# Substitutions in a minibinder against TusA

Our target is the sulfurtransferase TusA from Pseudomonadota: MAHYDLDARRLLCPMPVIKTQNMAKKLAHGDTLTVLATDPGAKHDLPCWCRINGHKLIECKDLDGEIHITLELIKD

We start from this 75-residue minibinder: SRELRRRQRRYFAPRFDEIRDQAINVFKDDDEIDVLELSDDQLLEKFIDALAEFMEMGAPHKPFFARLHRAIYNQ

The two are predicted to dock like this:
């Protein structure tokens, strides 16, 4: 189990989700990923992406104008 | 679907200058793709494939993707 960060700040919707999707292809089951985004739409889109793909949403926080989404990859 | 990709291409191709740098950012770390070797047309196609894949998983029920869906079907 490894922990990764993904910088998607200054990317407009839908780019943060696409970047997350590409990164997730390279990760293993049980890995965690924290995505940094500034587009307000990411707060809705990334949790929805997790639900659709069966990944676990750990946390979604607004911190100083940045959105931090932490998820756990569920793969099988 | 083939029709979704056709509509996405019709919408984004004339707007590619607006998204090029972001598309490069998204794909520059992909081990299977050398983004610097892609033509603009190839980069656009990678973007369309990724977006279409996401939208086909049920994304149109979300507020943003509902607006995007409407934009590409009503242009």
């Amino acid at each position: 189990m490894a922990h990764y960060d993904l910088d998607a700040r200054r990317l407009l919707c839908p780019m943060p989700v696409i970047k997350t999707q590409n990164m997730a292809k390279k990760l293993a089951h049980g890995d965690t990923l924290t995505v940094l985004a500034t587009d307000p739409g990411a707060k809705h889109d990334l949790p929805c992406w997790c639900r659709i793909n069966g990944h676990k949403l750990i946390e979604c926080k607004d911190l100083d104008g940045e959105i931090h989404i932490t998820l756990e990859l569920i793969k099988d | 679907s083939r029709e979704l990709r056709r509509r996405q291409r019709r919408y984004f191709a004339p707007r590619f200058d607006e998204i090029r740098d972001q598309a490069i950012n998204v794909f520059k770390d992909d081990d299977e793709i050398d983004v610097l070797e892609l033509s603009d047309d190839q980069l656009l196609e990678k973007f369309i494939d990724a977006l279409a894949e996401f939208m086909e998983m049920g994304a149109p029920h979300k507020p943003f993707f509902a607006r995007l869906h409407r934009a590409i079907y009503n242009q």

Every structure and every shift in binding here comes from computation, not from experiment.

1. We begin with V26T, in the binder's second helix. The starting design, our current lead, cannot be placed reliably on TusA, so we cannot say what V26 touches. Predicted affinity is about the same. The threonine version has no settled pose either, and we keep valine.

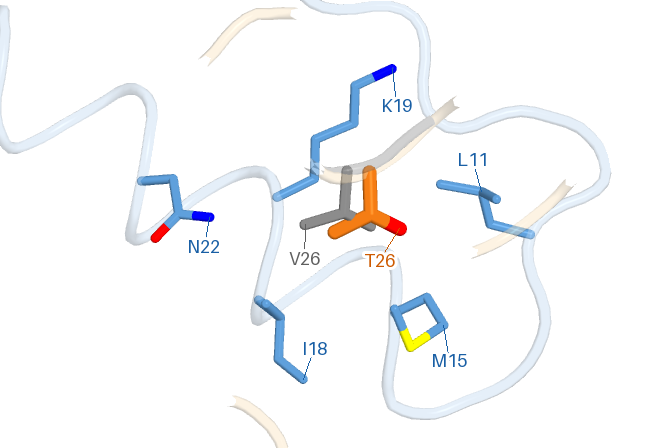
V26T, with the old side chain in gray, the new one in orange, and target residues including M15, I18 and K19 in blue. In every panel, a dashed line is a polar contact in that particular model; only those that persist from model to model count as bonds in the text.

2. Next is K62S, in a binder loop, again with no trustworthy contacts for the old residue. Predicted affinity is far higher, and this design becomes the current lead. The binder now has a defined pose, in which S62 just grazes target D45. So faint a contact hardly explains the gain; perhaps the long lysine keeps the loop from settling.

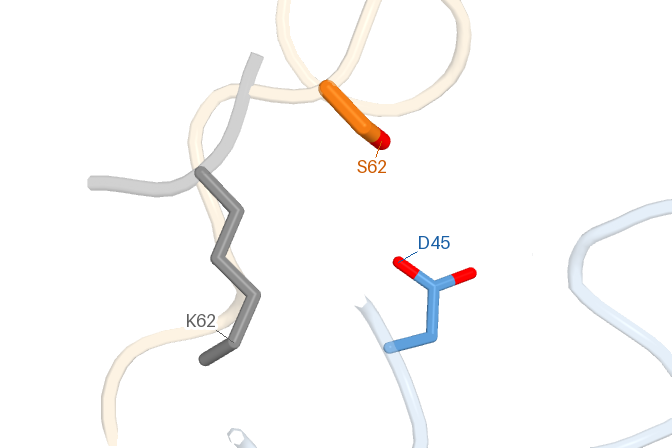
K62S beside target D45, with the old binder superimposed on the new pose.

3. Now take F54I with F64S. F54, in the binder's third helix, rests against target V17, C48 and W49, and F64, in the fourth, against target C13 and P14. The pair comes out ahead in the prediction, and we carry both forward. I54 meets target V17, I18 and Q21, while S64 keeps C13. Some neighbouring contacts go, but binder E53 gains a hydrogen bond to Q21, F65 reaches V17 and L68 reaches P14. Smaller side chains may let the helices reseat, though we cannot credit either substitution alone.

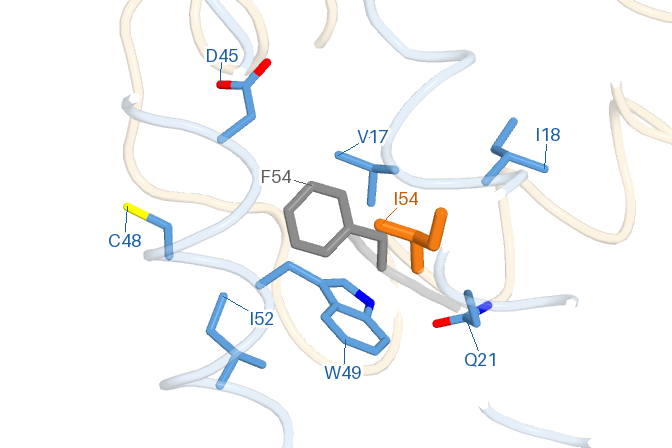
F54I among target residues including V17, I18, Q21, C48 and W49.

4. What about E53G? This binder glutamate hydrogen-bonds to target Q21 and forms a salt bridge with K25. The substitution is predicted to be harmless, and the current lead stands. Glycine makes no lasting contact, so those polar bonds may add little, as often happens where water competes for them.

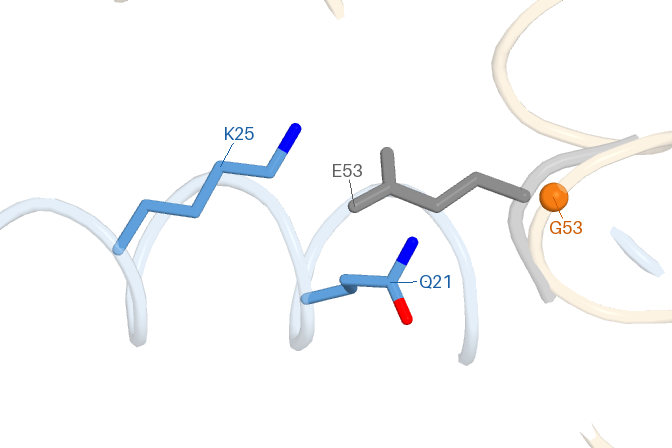
E53G with target Q21 and K25.

5. This design combines V26Y and F65N. Binder V26 sits against target M15, I18 and K19, while F65 covers target C13, P14, V17 and D45. Predicted affinity is far lower, and we keep neither. No reliable pose remains. Tyrosine may crowd its site, asparagine may leave a largely nonpolar patch uncovered, or both.

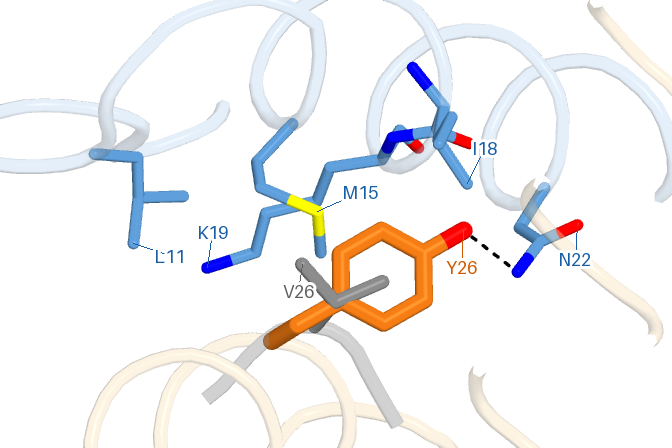
V26Y near target L11, M15, I18, K19 and N22.

6. Here we try V26W and F47W. Binder V26 touches target M15, I18 and K19, and F47, on the third helix, touches P14, M15 and I18. The design falls far behind in the prediction and is set aside. Again it has no dependable pose. Both positions face the same stretch of target helix, which plausibly lacks room for one or both tryptophans.

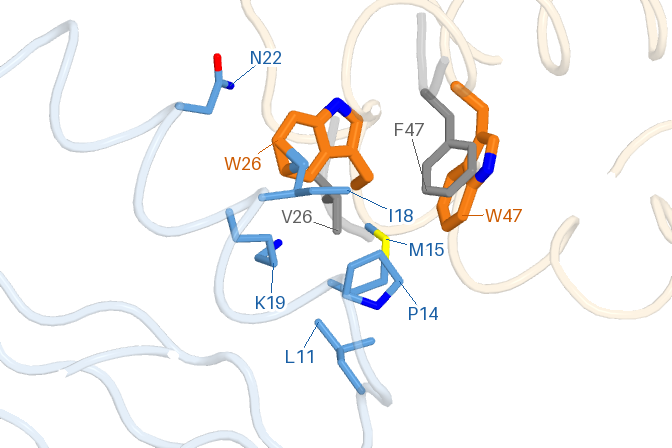
V26W and F47W around target residues including P14, M15, I18 and K19.

7. Consider K46I with I54V. Binder K46 has no persistent partner on TusA, whereas I54 contacts V17, I18 and Q21. Predicted affinity holds about level, so the current lead stays. I46 also stays clear of the target, and V54 retains only V17. Among other shifts, binder L51 takes over from A50 against target I18, which may offset the shorter side chain.

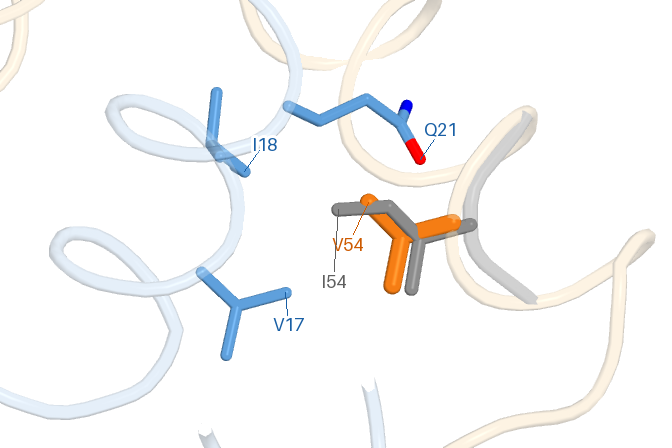
I54V facing target V17, I18 and Q21.

8. L51M changes a third-helix leucine that leans on target P14. It is predicted to be very harmful, and leucine stays. The methionine only brushes target I18, and binder A50 loses its own contact with I18. Both side chains are hydrophobic, so the likely issue is shape: branched leucine may seat this helix in a way that flexible methionine cannot.

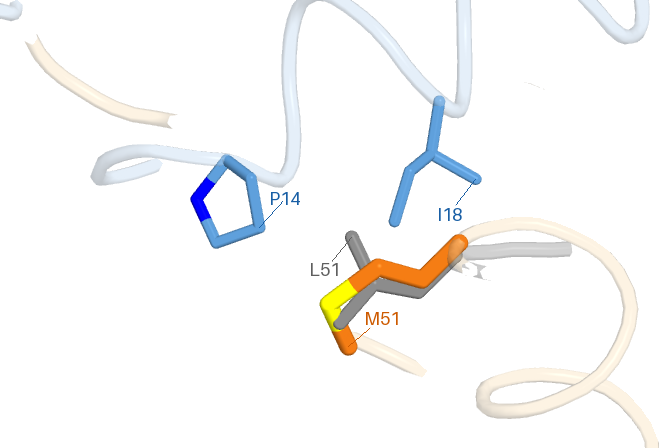
L51M next to target P14 and I18.

9. We turn to S62V and F65D. In the current lead, S62 hydrogen-bonds to target D45, and F65 lies across C13, P14, V17 and D45. Predicted affinity is much lower, and both are dropped. V62 touches target C48 instead of bonding to D45, D65 scarcely reaches C13, and binder P60 and S64 lose contacts. Swapping an aromatic ring for a negative charge near D45 looks costly, but either substitution could be responsible.

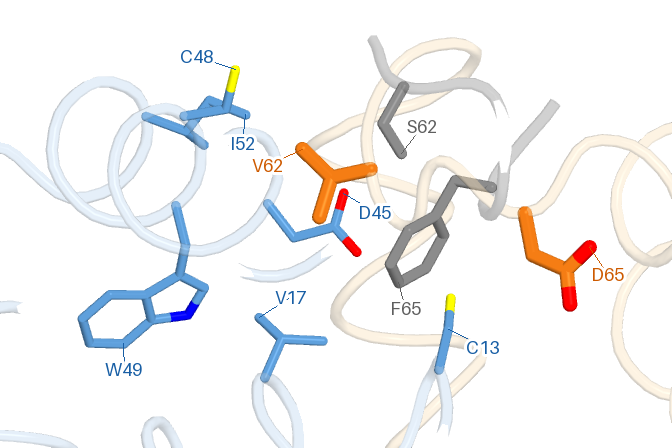
F65D and S62V near target C13, V17, D45 and C48, with the old binder overlaid on the new pose.

10. Now we pair G58M with S62Y. G58, in the binder's third helix, makes only glancing contact with target I52, and S62 has its hydrogen bond to D45. This design comes out far behind in the prediction, leaving the current lead in place. M58 lies against target D45, C48 and W49, while Y62 meets C48 and hydrogen-bonds to R51. However, the serine's bond is gone, and binder P60 and S64 lose contacts, so the new bulk may displace the loop.

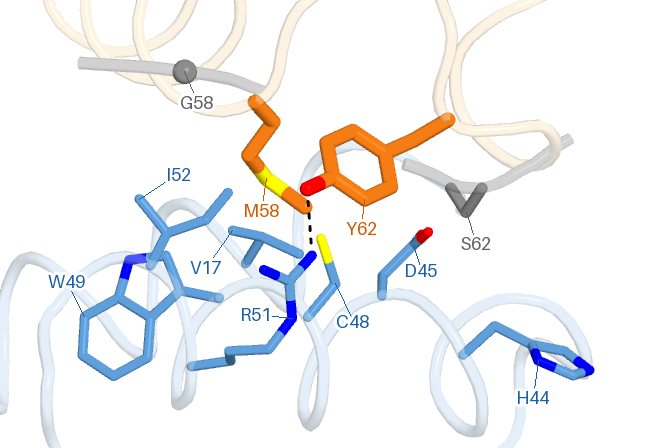
S62Y and G58M with target residues including D45, C48, W49 and R51.

11. The next design has A23V and G58M. Binder A23, in the second helix, skims target M15, as G58 does I52. Predicted affinity is higher, and both substitutions enter the current lead. V23 still only skims M15, but M58 nestles against target D45, C48 and W49 as binder P60 withdraws. Binder L51 gains target I18, M57 gains I52, and H61 makes a backbone hydrogen bond to H44. The contacts suggest methionine is the contributor, although it is never tested alone, and its presence here points to tyrosine as the trouble in design 10.

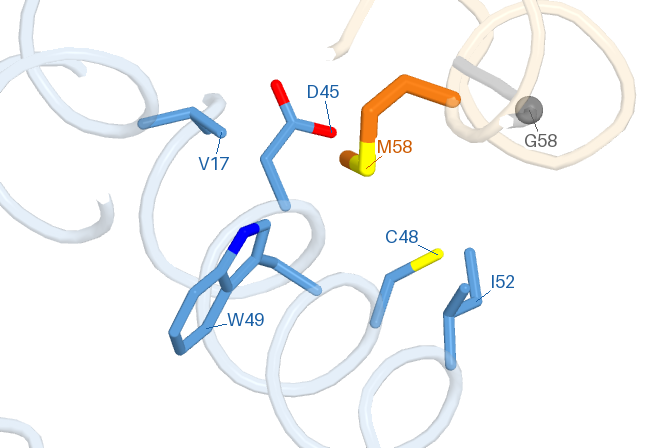
G58M amid target V17, D45, C48, W49 and I52, with the old binder aligned to the new pose.

12. Take I54L with S64R. Binder I54 now touches target V17 and I18, and S64 touches C13. The prediction is essentially a tie, and we adopt neither. L54 adds target Q21, and R64 adds a salt bridge to D39, but binder A50 and H61 give up contacts. The gains and losses may simply cancel.

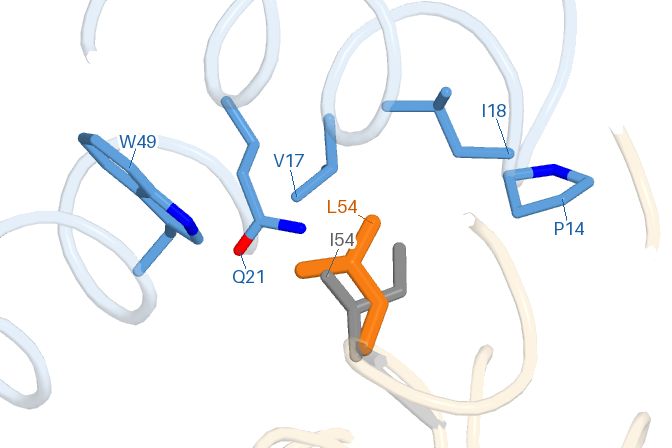
I54L with target P14, V17, I18, Q21 and W49.

13. Here are Q22L and S62H together. Q22, in the binder's second helix, lies on target L11 and M15 and hydrogen-bonds to the backbone of L12; S62 bonds to D45. The pair is predicted to be strongly harmful and is not kept. L22 contacts the same residues but cannot make glutamine's hydrogen bond. H62 still bonds to D45 and adds C48. Other contacts reshuffle, with binder I19 leaving M15 and F47 leaving P14. The cost may come from the lost bond to L12, the larger residue at 62, or both.

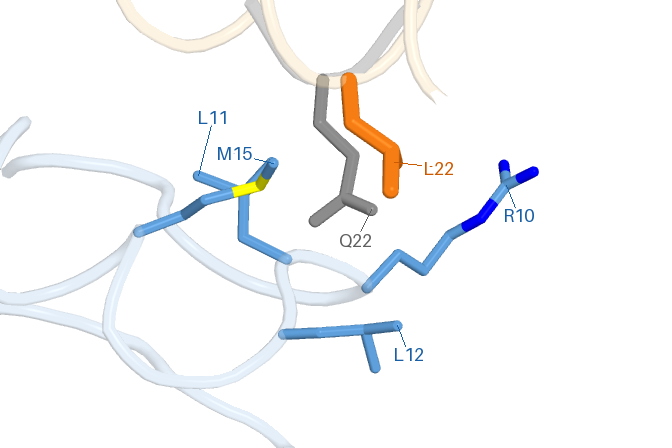
Q22L beside target R10, L11, L12 and M15.

14. D29Q alters a binder loop residue whose backbone hydrogen-bonds to target K26. Predicted affinity hardly moves, and we retain aspartate. Glutamine preserves the bond, presumably because a backbone interaction depends little on the side chain.

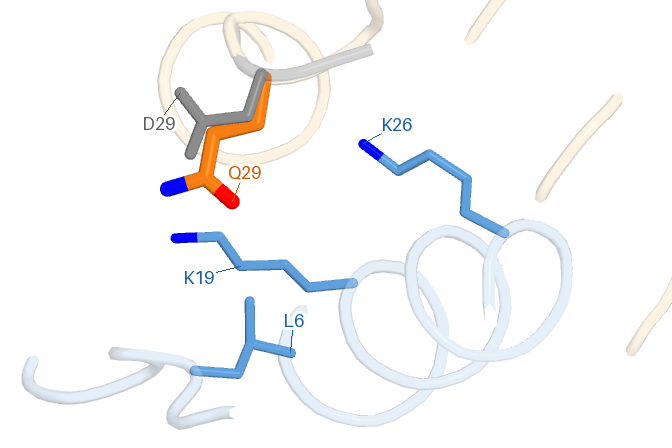
D29Q with target L6, K19 and K26.

15. In the same loop, D31S replaces an aspartate that only just reaches target K26. The design comes out even in the prediction, so the current lead remains. Serine has no stable contact, which suggests this position lies outside the working interface.

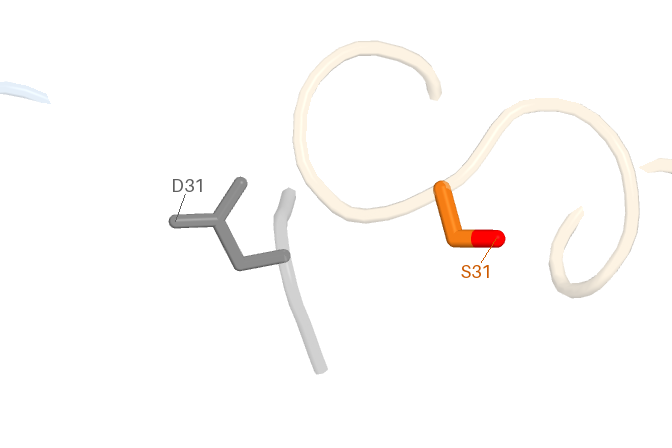
D31S, with the old binder fitted onto the new pose and no target residue near enough to draw.

16. L68Y changes a fourth-helix leucine resting on target P14. Predicted affinity is roughly unchanged, and we keep leucine. Tyrosine touches target C13 and P14 and hydrogen-bonds to the C13 backbone. That bond may only repay the cost of stripping water from the hydroxyl.

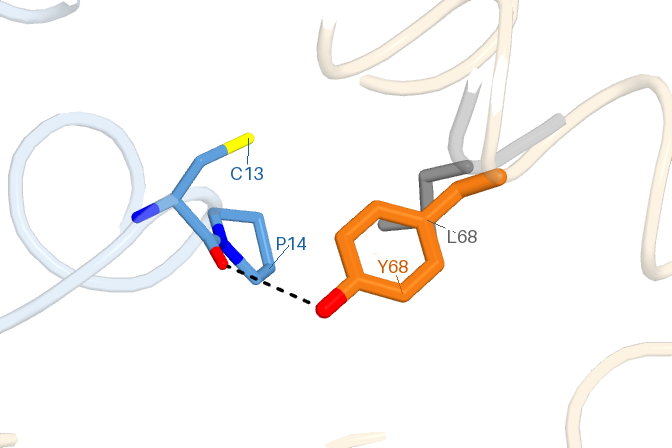
L68Y against target C13 and P14.

The best overall is design 11, which carries A23V, F54I, G58M, K62S and F64S and has far higher predicted affinity than the start.

Here is its sequence: SRELRRRQRRYFAPRFDEIRDQVINVFKDDDEIDVLELSDDQLLEKFIDALAEIMEMMAPHSPSFARLHRAIYNQ

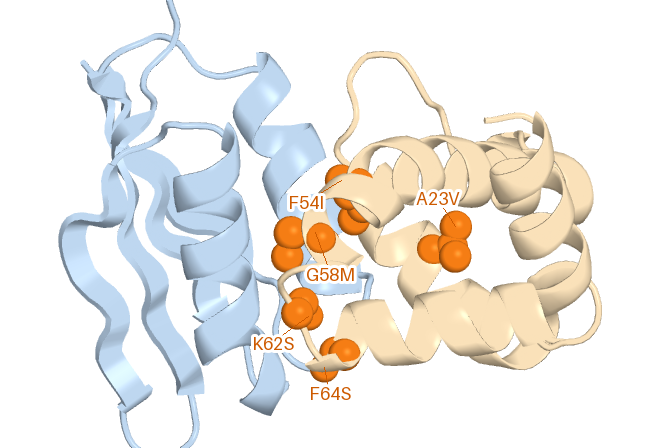
The whole final complex, with TusA in pale blue, the binder in pale orange and side chains that differ from the start as orange spheres.

So what does TusA want from a binder? The predictions favor well-fitted hydrophobic cover over target P14, M15, V17 and I18. The binder supplies it with valine at 26, phenylalanines at 47 and 65, leucine at 51 and an aliphatic residue at 54, where isoleucine, valine and leucine all appear acceptable. The favored design also sets methionine 58 against target D45, C48 and W49, a small serine at 62 beside D45, and glutamine 22 against the L12 backbone.

The clearest things to avoid, by these predictions, are methionine at binder position 51 and lysine at 62. Paired substitutions also caution against other residues larger than serine at 62, bigger aromatics at 26 or 47, small polar residues at 65 and leucine at 22. The changes tried at 29, 31, 53 and 68 make little predicted difference, so fit over the nonpolar patch and room for the loop seem to matter more than extra polar bonds at the edges.